Scientist: The target is a CENP-V/GFA domain-containing protein from Ferrimonas marina: MLISCHCGRVRVRFPHWPKRLTHCNCSICRRYASLWGYFTYSSLEIDGQEHLQTYVWGDRQIAFCHCRHCGCVTHYRPEPDCPDGRAAVNFQMAESAQVADIPVRRFDGADSWRYLD

The starting binder is a nanobody, numbered sequentially along its chain: QVQLQESGGGLVQAGGSLRLSCAASGNIYSINDTGWYRQAPGKEREFVAAIPHGGYLIYADSVKGRFTISRDNAKNTVYLQMNSLKPEDTAVYYCASPLLDYWGQGTQVTVSS

The predicted pose of the binder on its target:
């Protein structure tokens, strides 16, 4: 399965469509308006990595990646690199028809660290 | 596959202290985004404390100032230091990585008056 940033320079391949997507309300996620699907990092193939920039903050355990040309937040990955670690792909990059039937769960990352629904 | 195992529960008198541990097997990111939850008999499971990625700490109002959550990445372990314990803190305590729905088996904490 393949999705890309808006300009097409960064392309993310994943092994299967997620069974659910996560909408998190924490400080960084609400600013990105992101829609996360979770994968083991080594299960992803990312083309156009030379076009990525990263943002690392706080305890510096996660790098948020975006295309430096169109600004699209594409995924986050473990920092430092850990092939067996959790990655998240931003499914806002998918066409609406591709994700229409995937349930979205609300995660309270700001206050109670749990799913609300 | 990630497994979480709690330890450190037991019986303690009111005003006492306990330290719970949550050891993760598997990858180190299972302890990132880890939280503590508790369930008393006949009640719903409630949030206690968490360490999200980014390193900020979240506490339920009922435990603020008494409980401290911390993480040791080298040991792949999350801790809950519980001070000034009250009988109403009696519960089974679970550690979890709820984003991926990984839960421990729980450890009993009993606070006698």
């Amino acid at each position: 399965m393949l999705i890309s940033c808006h300009c097409g320079r960064v392309r993310v391949r994943f092994p299967h469509w997620p069974k659910r997507l996560t909408h998190c309300n924490c400080s960084i996620c609400r600013r990105y308006a992101s829609l996360w699907g979770y994968f083991t990092y080594s299960s992803l193939e990312i083309d156009g990595q030379e076009h990525l920039q990263t943002y690392v903050w706080g305890d510096r355990q996660i790098a948020f990646c975006h295309c430096r040309h169109c600004g699209c937040v594409t995924h986050y990955r473990p920092e430092p690199d850990c092939p067996d670690g959790r990655a998240a792909v931003n499914f806002q990059m998918a066409e609406s028809a591709q994700v229409a039937d995937i349930p979205v769960r609300r995660f309270d990352g700001a206050d109670s660290w749990r799913y609300l629904d | 596959q990630v497994q979480l195992q709690e330890s450190g529960g037991g019986l303690v008198q009111a005003g006492g202290s306990l330290r719970l541990s949550c050891a993760a097997s598997g990858n180190i990111y299972s302890i990132n985004d880890t939280g503590w939850y508790r369930q008393a008999p006949g009640k719903e499971r409630e949030f206690v404390a968490a360490i999200p990625h980014g390193g900020y700490l979240i506490y339920a109002d009922s435990v603020k100032g008494r409980f401290t959550i911390s993480r040791d990445n080298a040991k792949n372990t999350v801790y809950l230091q519980m001070n000034s314990l009250k009988p109403e803190d009696t519960a089974v305590y679970y550690c979890a990585s709820p984003l991926l729905d990984y839960w421990g088996q729980g450890t009993q904490v009993t606070v006698s008056s």

What does the site look like?

Colleague: It combines strands and loops. Target W113 lies against binder residues from the framework and all three CDR loops. The binder's CDR3 covers target Y38, R86 and F107, while its CDR2 reaches target W57, D59 and G109. Binder D33 and R71 form salt bridges with target R86 and D59, respectively. All structures and outcomes here are predictions, with no experimental check.

Scientist: Each trial is compared with the parent sequence, the best design so far. What does I28V do in CDR1?

Colleague: Predicted binding is about the same, so the parent sequence stays. Neither side chain holds a steady contact with the target, which may be why removing a methyl group matters so little.

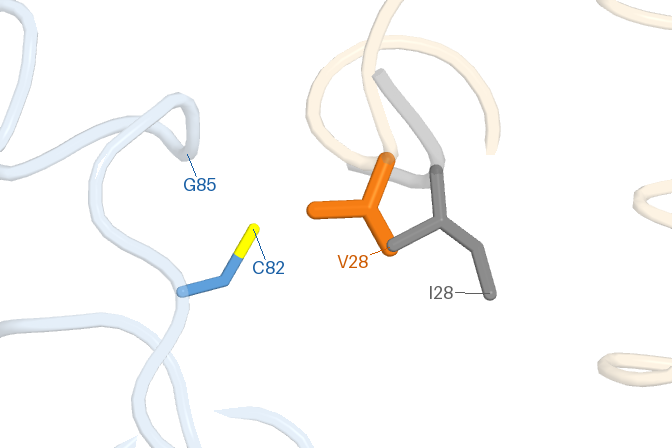
I28V near target C82 and G85, with the old side chain gray, the new one orange and target residues blue. In every panel, a dashed line is a polar contact in that particular model; the text follows the consensus of the predictions, so the two can differ.

Scientist: And T34V, also in CDR1?

Colleague: It is a poorer predicted binder and is dropped. Threonine only grazes target W113, and valine makes no lasting contact. Binder L99 also loses its backbone hydrogen bond to target Y115, so the cost may be indirect.

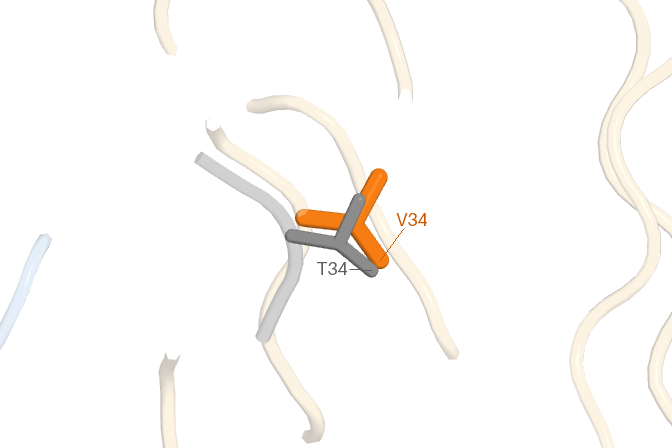
T34V, with no target residue close enough to draw.

Scientist: What about P52E in CDR2 with P98L in CDR3?

Colleague: That is a large predicted loss, and neither is kept. Both prolines rest against target W113, and P98 also meets target F107. The variant has no reliable placement, so there are no new contacts to interpret, and either change could be responsible.

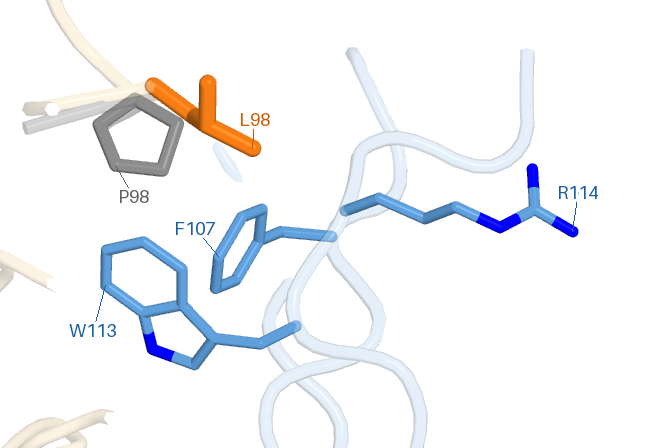
P98L beside target F107, W113 and R114.

Scientist: How do L99N and L100I fare in CDR3?

Colleague: They are computed to be very unfavorable and are discarded. Binder L99 covers target Y38 and F107, and L100 lies against target Y38 and R86. Afterwards the binding arrangement is uncertain. Polar asparagine may suit the aromatic patch poorly, but isoleucine's different branching could also matter.

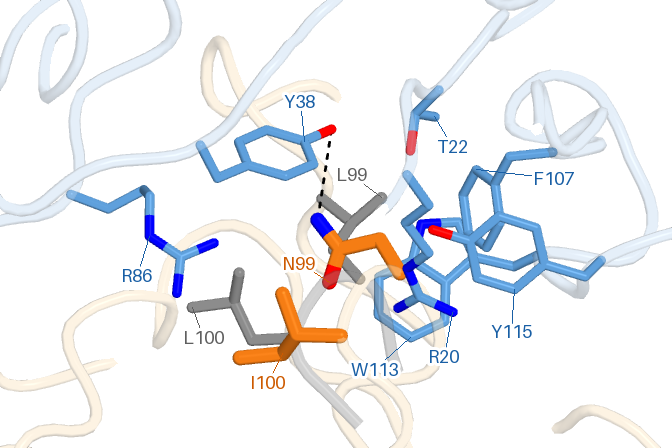
L99N and L100I among target Y38, R86, F107, W113 and Y115.

Scientist: What if the only change is L99M?

Colleague: The modelled interaction gets much weaker, so leucine stays. Its contacts with target Y38 and F107 give way to no dependable pose. Methionine is also hydrophobic, which suggests that leucine's branched shape matters here.

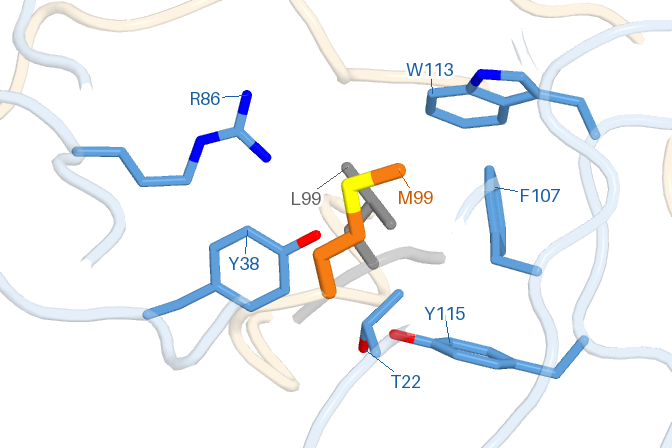
L99M near target Y38, R86, F107 and Y115.

Scientist: What happens with Y56R in CDR2?

Colleague: It is a better predicted binder and becomes the parent sequence. Tyrosine lies against target W57 and hydrogen-bonds to the target backbone at G109. Arginine bonds to the backbone of both G109 and A110, while binder H53 takes up contact with W57. A long side chain rich in hydrogen-bond donors probably suits that loop's carbonyls.

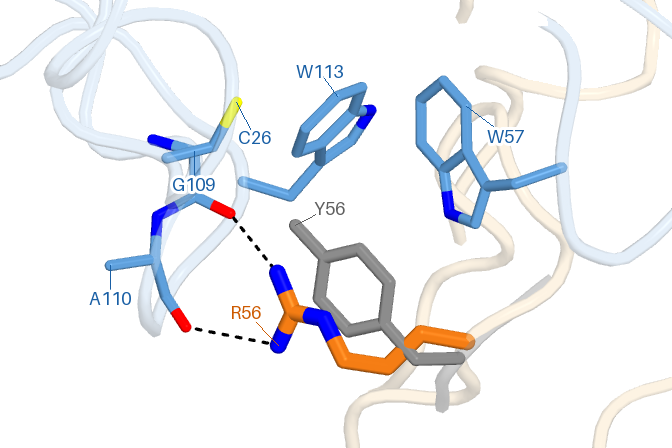
Y56R with target W57, G109, A110 and W113.

Scientist: How about Y29N in CDR1 with G55R in CDR2?

Colleague: They give a large predicted loss and are set aside. Asparagine only brushes target C82 and G85, where tyrosine sits against G85. Arginine meets target C26 and W113, but glycine's backbone hydrogen bond to target D59 disappears, as does binder G54's backbone pairing with it. CDR2 seems displaced, though neither change is isolated.

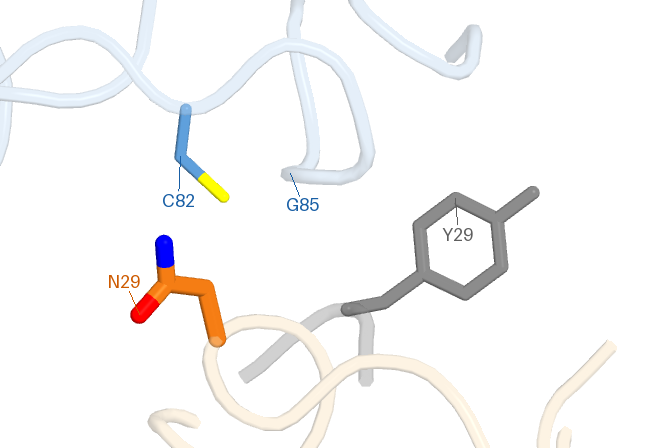
Y29N near target C82 and G85, with the old binder laid onto the new pose.

Scientist: What about P52E with I58Y, both in CDR2?

Colleague: The pair is computed to be strongly unfavorable and is not kept. Glutamate touches target W113 as proline does, and tyrosine turns isoleucine's glancing contacts into packing against target A110 and W113. However, binder D33 loses its backbone hydrogen bond to W113, and binder G54 and G55 lose bonds to target D59.

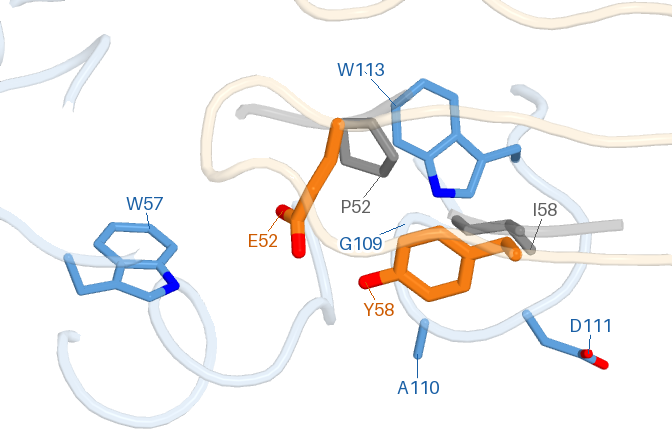
I58Y and P52E beside target W57, G109, A110, D111 and W113.

Scientist: And I58Y alone?

Colleague: It is a much poorer predicted binder, so isoleucine remains. Tyrosine lies against target D111, S112 and W113 and bonds to the backbone of target G109. Meanwhile binder R56 loses its own bond to G109, and binder G54 its backbone pairing with target D59. The ring apparently makes its contacts at its neighbors' expense.

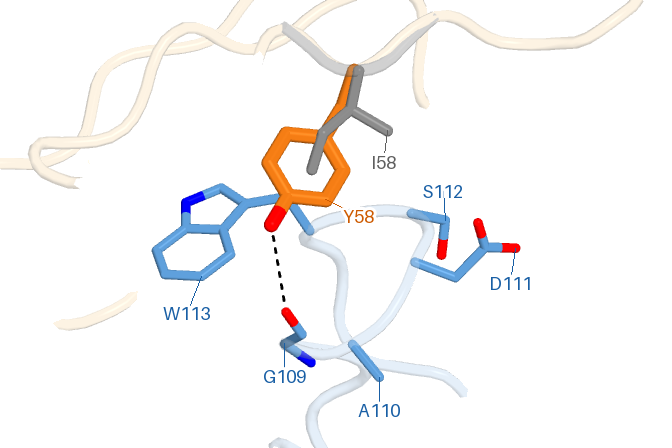
I58Y near target G109, D111, S112 and W113, with the old binder laid onto the new pose.

Scientist: What comes of G55W in CDR2 with P98L in CDR3?

Colleague: The modelled interaction weakens sharply, and both are dropped. Tryptophan leans on target D59 without glycine's hydrogen bond. Leucine leaves proline's partners, target F107 and W113, for target Y115 and a backbone bond to target R20. Binder D33 and Y37 also lose hydrogen bonds to W113, suggesting a broad shift that either change could cause.

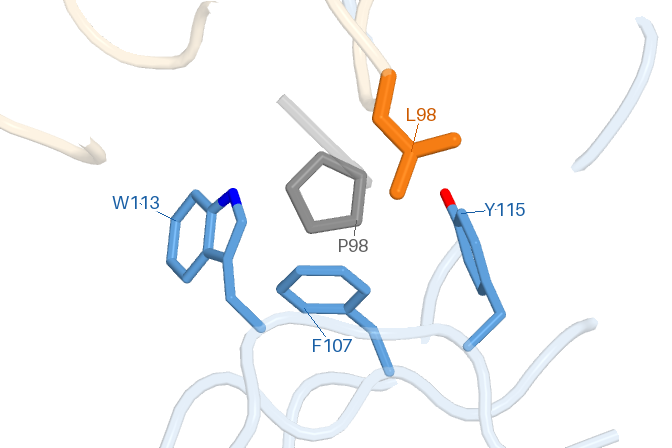
P98L with target F107, W113 and Y115.

Scientist: What about G54N in CDR2 with L99K in CDR3?

Colleague: The predicted loss is large, and the parent sequence stands. Lysine retains leucine's contacts with target Y38, F107 and Y115. Asparagine keeps the backbone pairing with target D59 and adds contact with target W57, but binder H53 loses W57, and binder G55 and R56 lose hydrogen bonds. The lost contacts cluster in CDR2, although that does not clear lysine.

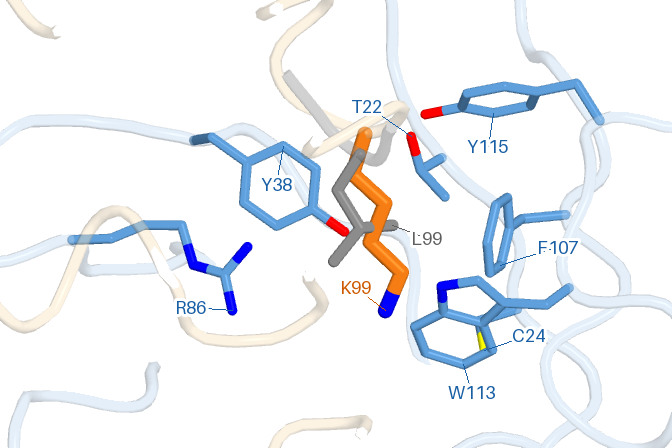
L99K among target Y38, R86, F107 and Y115.

Scientist: How does R56E in CDR2 do with D101S in CDR3?

Colleague: This is a far poorer predicted binder and is not carried forward. Glutamate loses arginine's bonds to target G109 and A110, plausibly because a carboxylate cannot donate hydrogen bonds to carbonyls. Serine gives up only a faint contact with target R20, but its share of the effect is unknown.

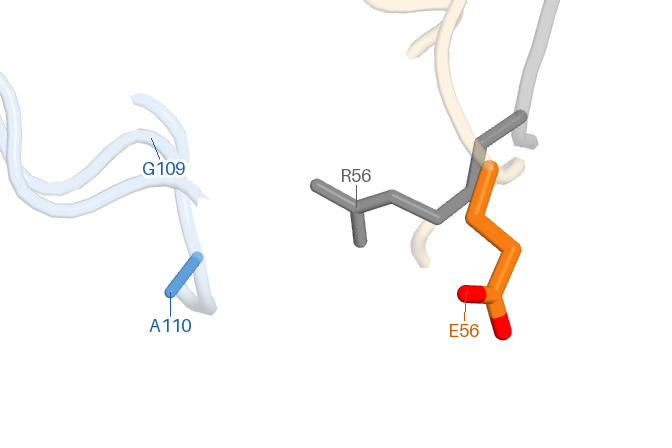
R56E beside target G109 and A110.

Scientist: What does I28V do now that the parent sequence carries R56?

Colleague: Predicted binding is essentially unchanged, so isoleucine stays. It skims target D84 and G85, and valine skims only D84. The position looks peripheral.

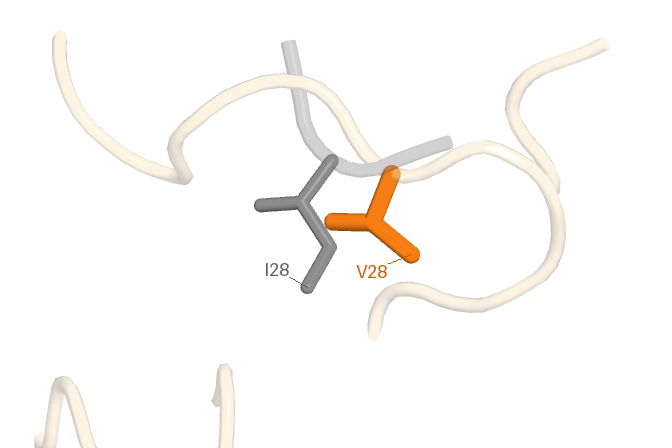
I28V, with no target residue near enough to show.

Scientist: And H53S with G54R in CDR2?

Colleague: They are computed to be unfavorable and are left out. Serine keeps histidine's contact with target I62 but loses target W57. Arginine reaches target C29, I62, F64 and Y76, yet glycine's bonds to target D59 vanish. The new packing may not repay the lost backbone bonds.

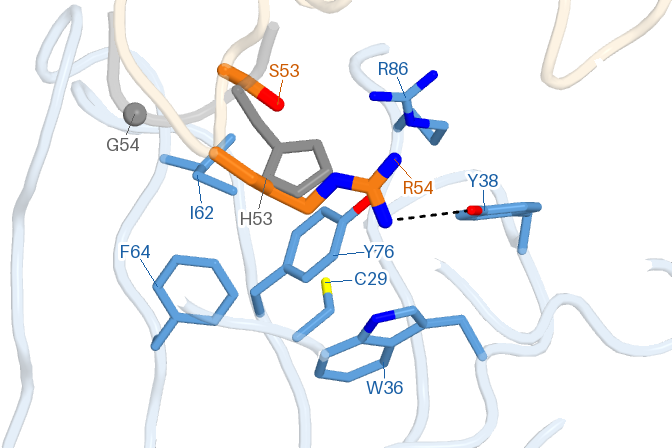
G54R and H53S near target C29, I62, F64 and Y76, with the old binder laid onto the new pose.

Scientist: What about P52A in CDR2?

Colleague: It brings a predicted gain and joins the parent sequence. Alanine keeps proline's contact with target W113, and binder H53 now reaches that ring too. Binder G54 loses a hydrogen bond to target D59 but retains its backbone pairing. A smaller, less constrained residue may let the loop settle around W113.

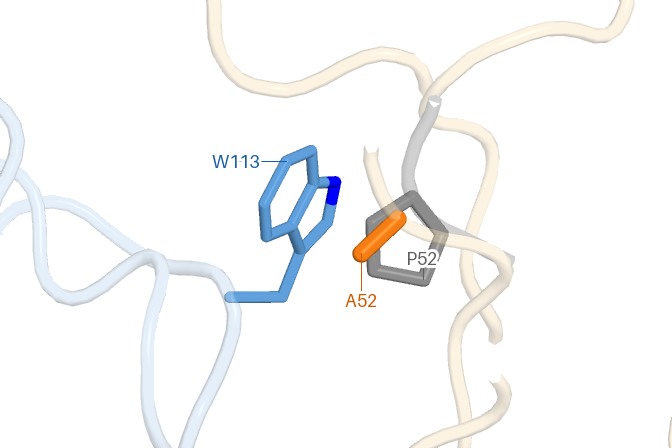
P52A against target W113.

Scientist: How does G54N fare by itself?

Colleague: The modelled interaction becomes far weaker, so glycine stays. Asparagine preserves the backbone pairing with target D59 and touches target W57, but binder H53 loses W57, and binder D33 and L99 lose backbone bonds to target W113 and Y115, respectively. Perhaps this turn needs glycine's flexibility or has no room for a side chain.

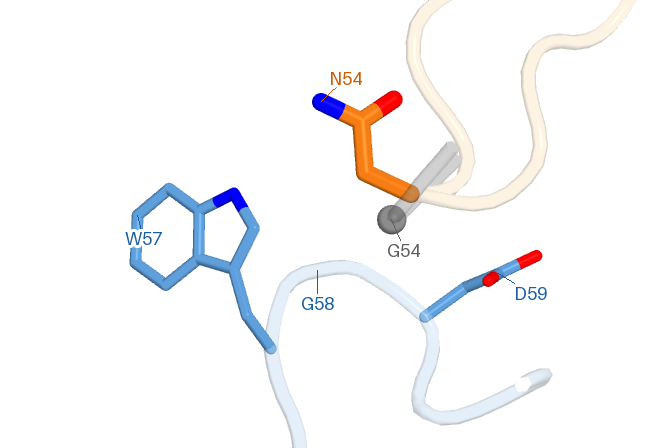
G54N beside target W57, G58 and D59.

Scientist: What about N32L in CDR1 with L100S in CDR3?

Colleague: The result is a better predicted binder, and both enter the parent sequence. Where asparagine touches target Q61, leucine nestles against target I62, Y76, P78 and R86, a largely nonpolar patch. Serine replaces L100's packing on target Y38 and R86 with a hydrogen bond to R86. Binder L99 gains packing against target R86 and Y115 but loses its backbone bond to Y115. Both changes look chemically suitable, and their contributions cannot be separated.

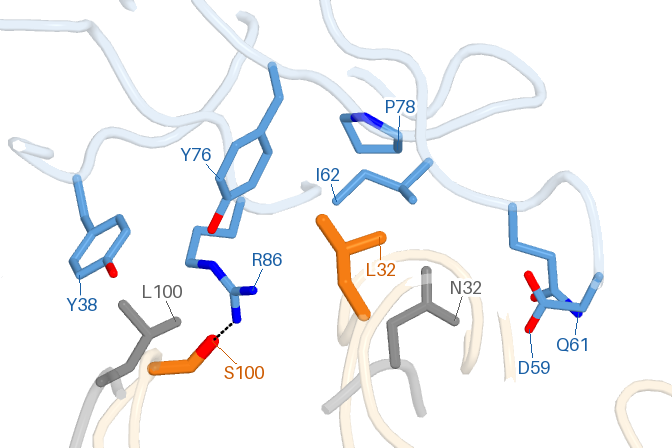
N32L and L100S among target Y38, Q61, I62, Y76, P78 and R86.

Scientist: And L99R in CDR3?

Colleague: That is a predicted loss, so leucine is retained. Arginine still meets target Y38, F107 and Y115, but it loses leucine's contact with target W113 and brings positive charge close to target R86. Repulsion may add to a poorer fit, though the methionine result shows that charge is not the only concern here.

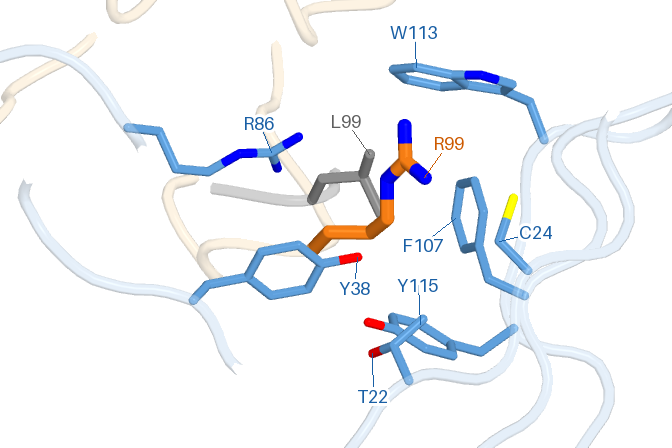
L99R near target Y38, R86, F107, W113 and Y115.

Scientist: Which design is best overall?

Colleague: The one carrying N32L, P52A, Y56R and L100S. It is a much better predicted binder than the start, with a confidently modelled interface: QVQLQESGGGLVQAGGSLRLSCAASGNIYSILDTGWYRQAPGKEREFVAAIAHGGRLIYADSVKGRFTISRDNAKNTVYLQMNSLKPEDTAVYYCASPLSDYWGQGTQVTVSS

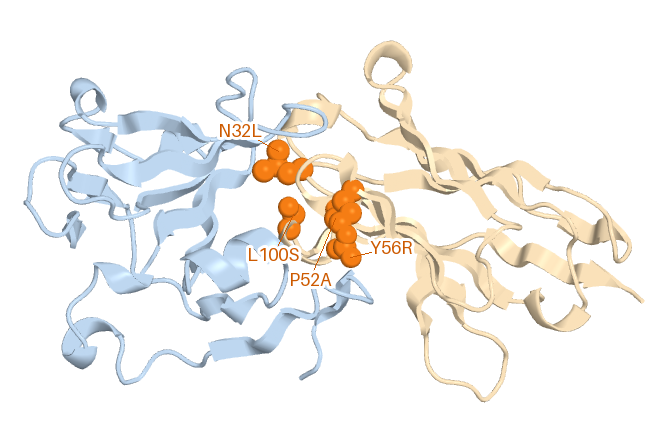
The final complex, with the target pale blue, the binder pale orange and side chains that differ from the start as orange spheres.

Scientist: So what does this target want from a binder?

Colleague: The predictions favor enclosing target W113 with compact side chains, namely binder A50, A52, I58 and P98, backed by hydrogen bonds from binder D33 and Y37. They favor leucine at binder position 99 for the aromatic patch around target Y38 and F107, and arginine at 56 for the target backbone at G109 and A110.

Target D59 is held by the backbone of binder G54 and G55 and a salt bridge from binder R71. Target R86 pairs with binder D33 and hydrogen-bonds with binder H53. Leucine at binder position 32 against the nonpolar patch and serine at 100 beside R86 are favored as a pair.

The predictions argue against methionine or arginine at binder position 99, tyrosine at 58, valine at 34 and asparagine at 54. Bulk at 55, glutamate at 52 or 56 and leucine at 98 are also suspect, though they appear only in combinations. Above all, they favor preserving CDR2's hydrogen bonds to the target over adding contacts with larger side chains.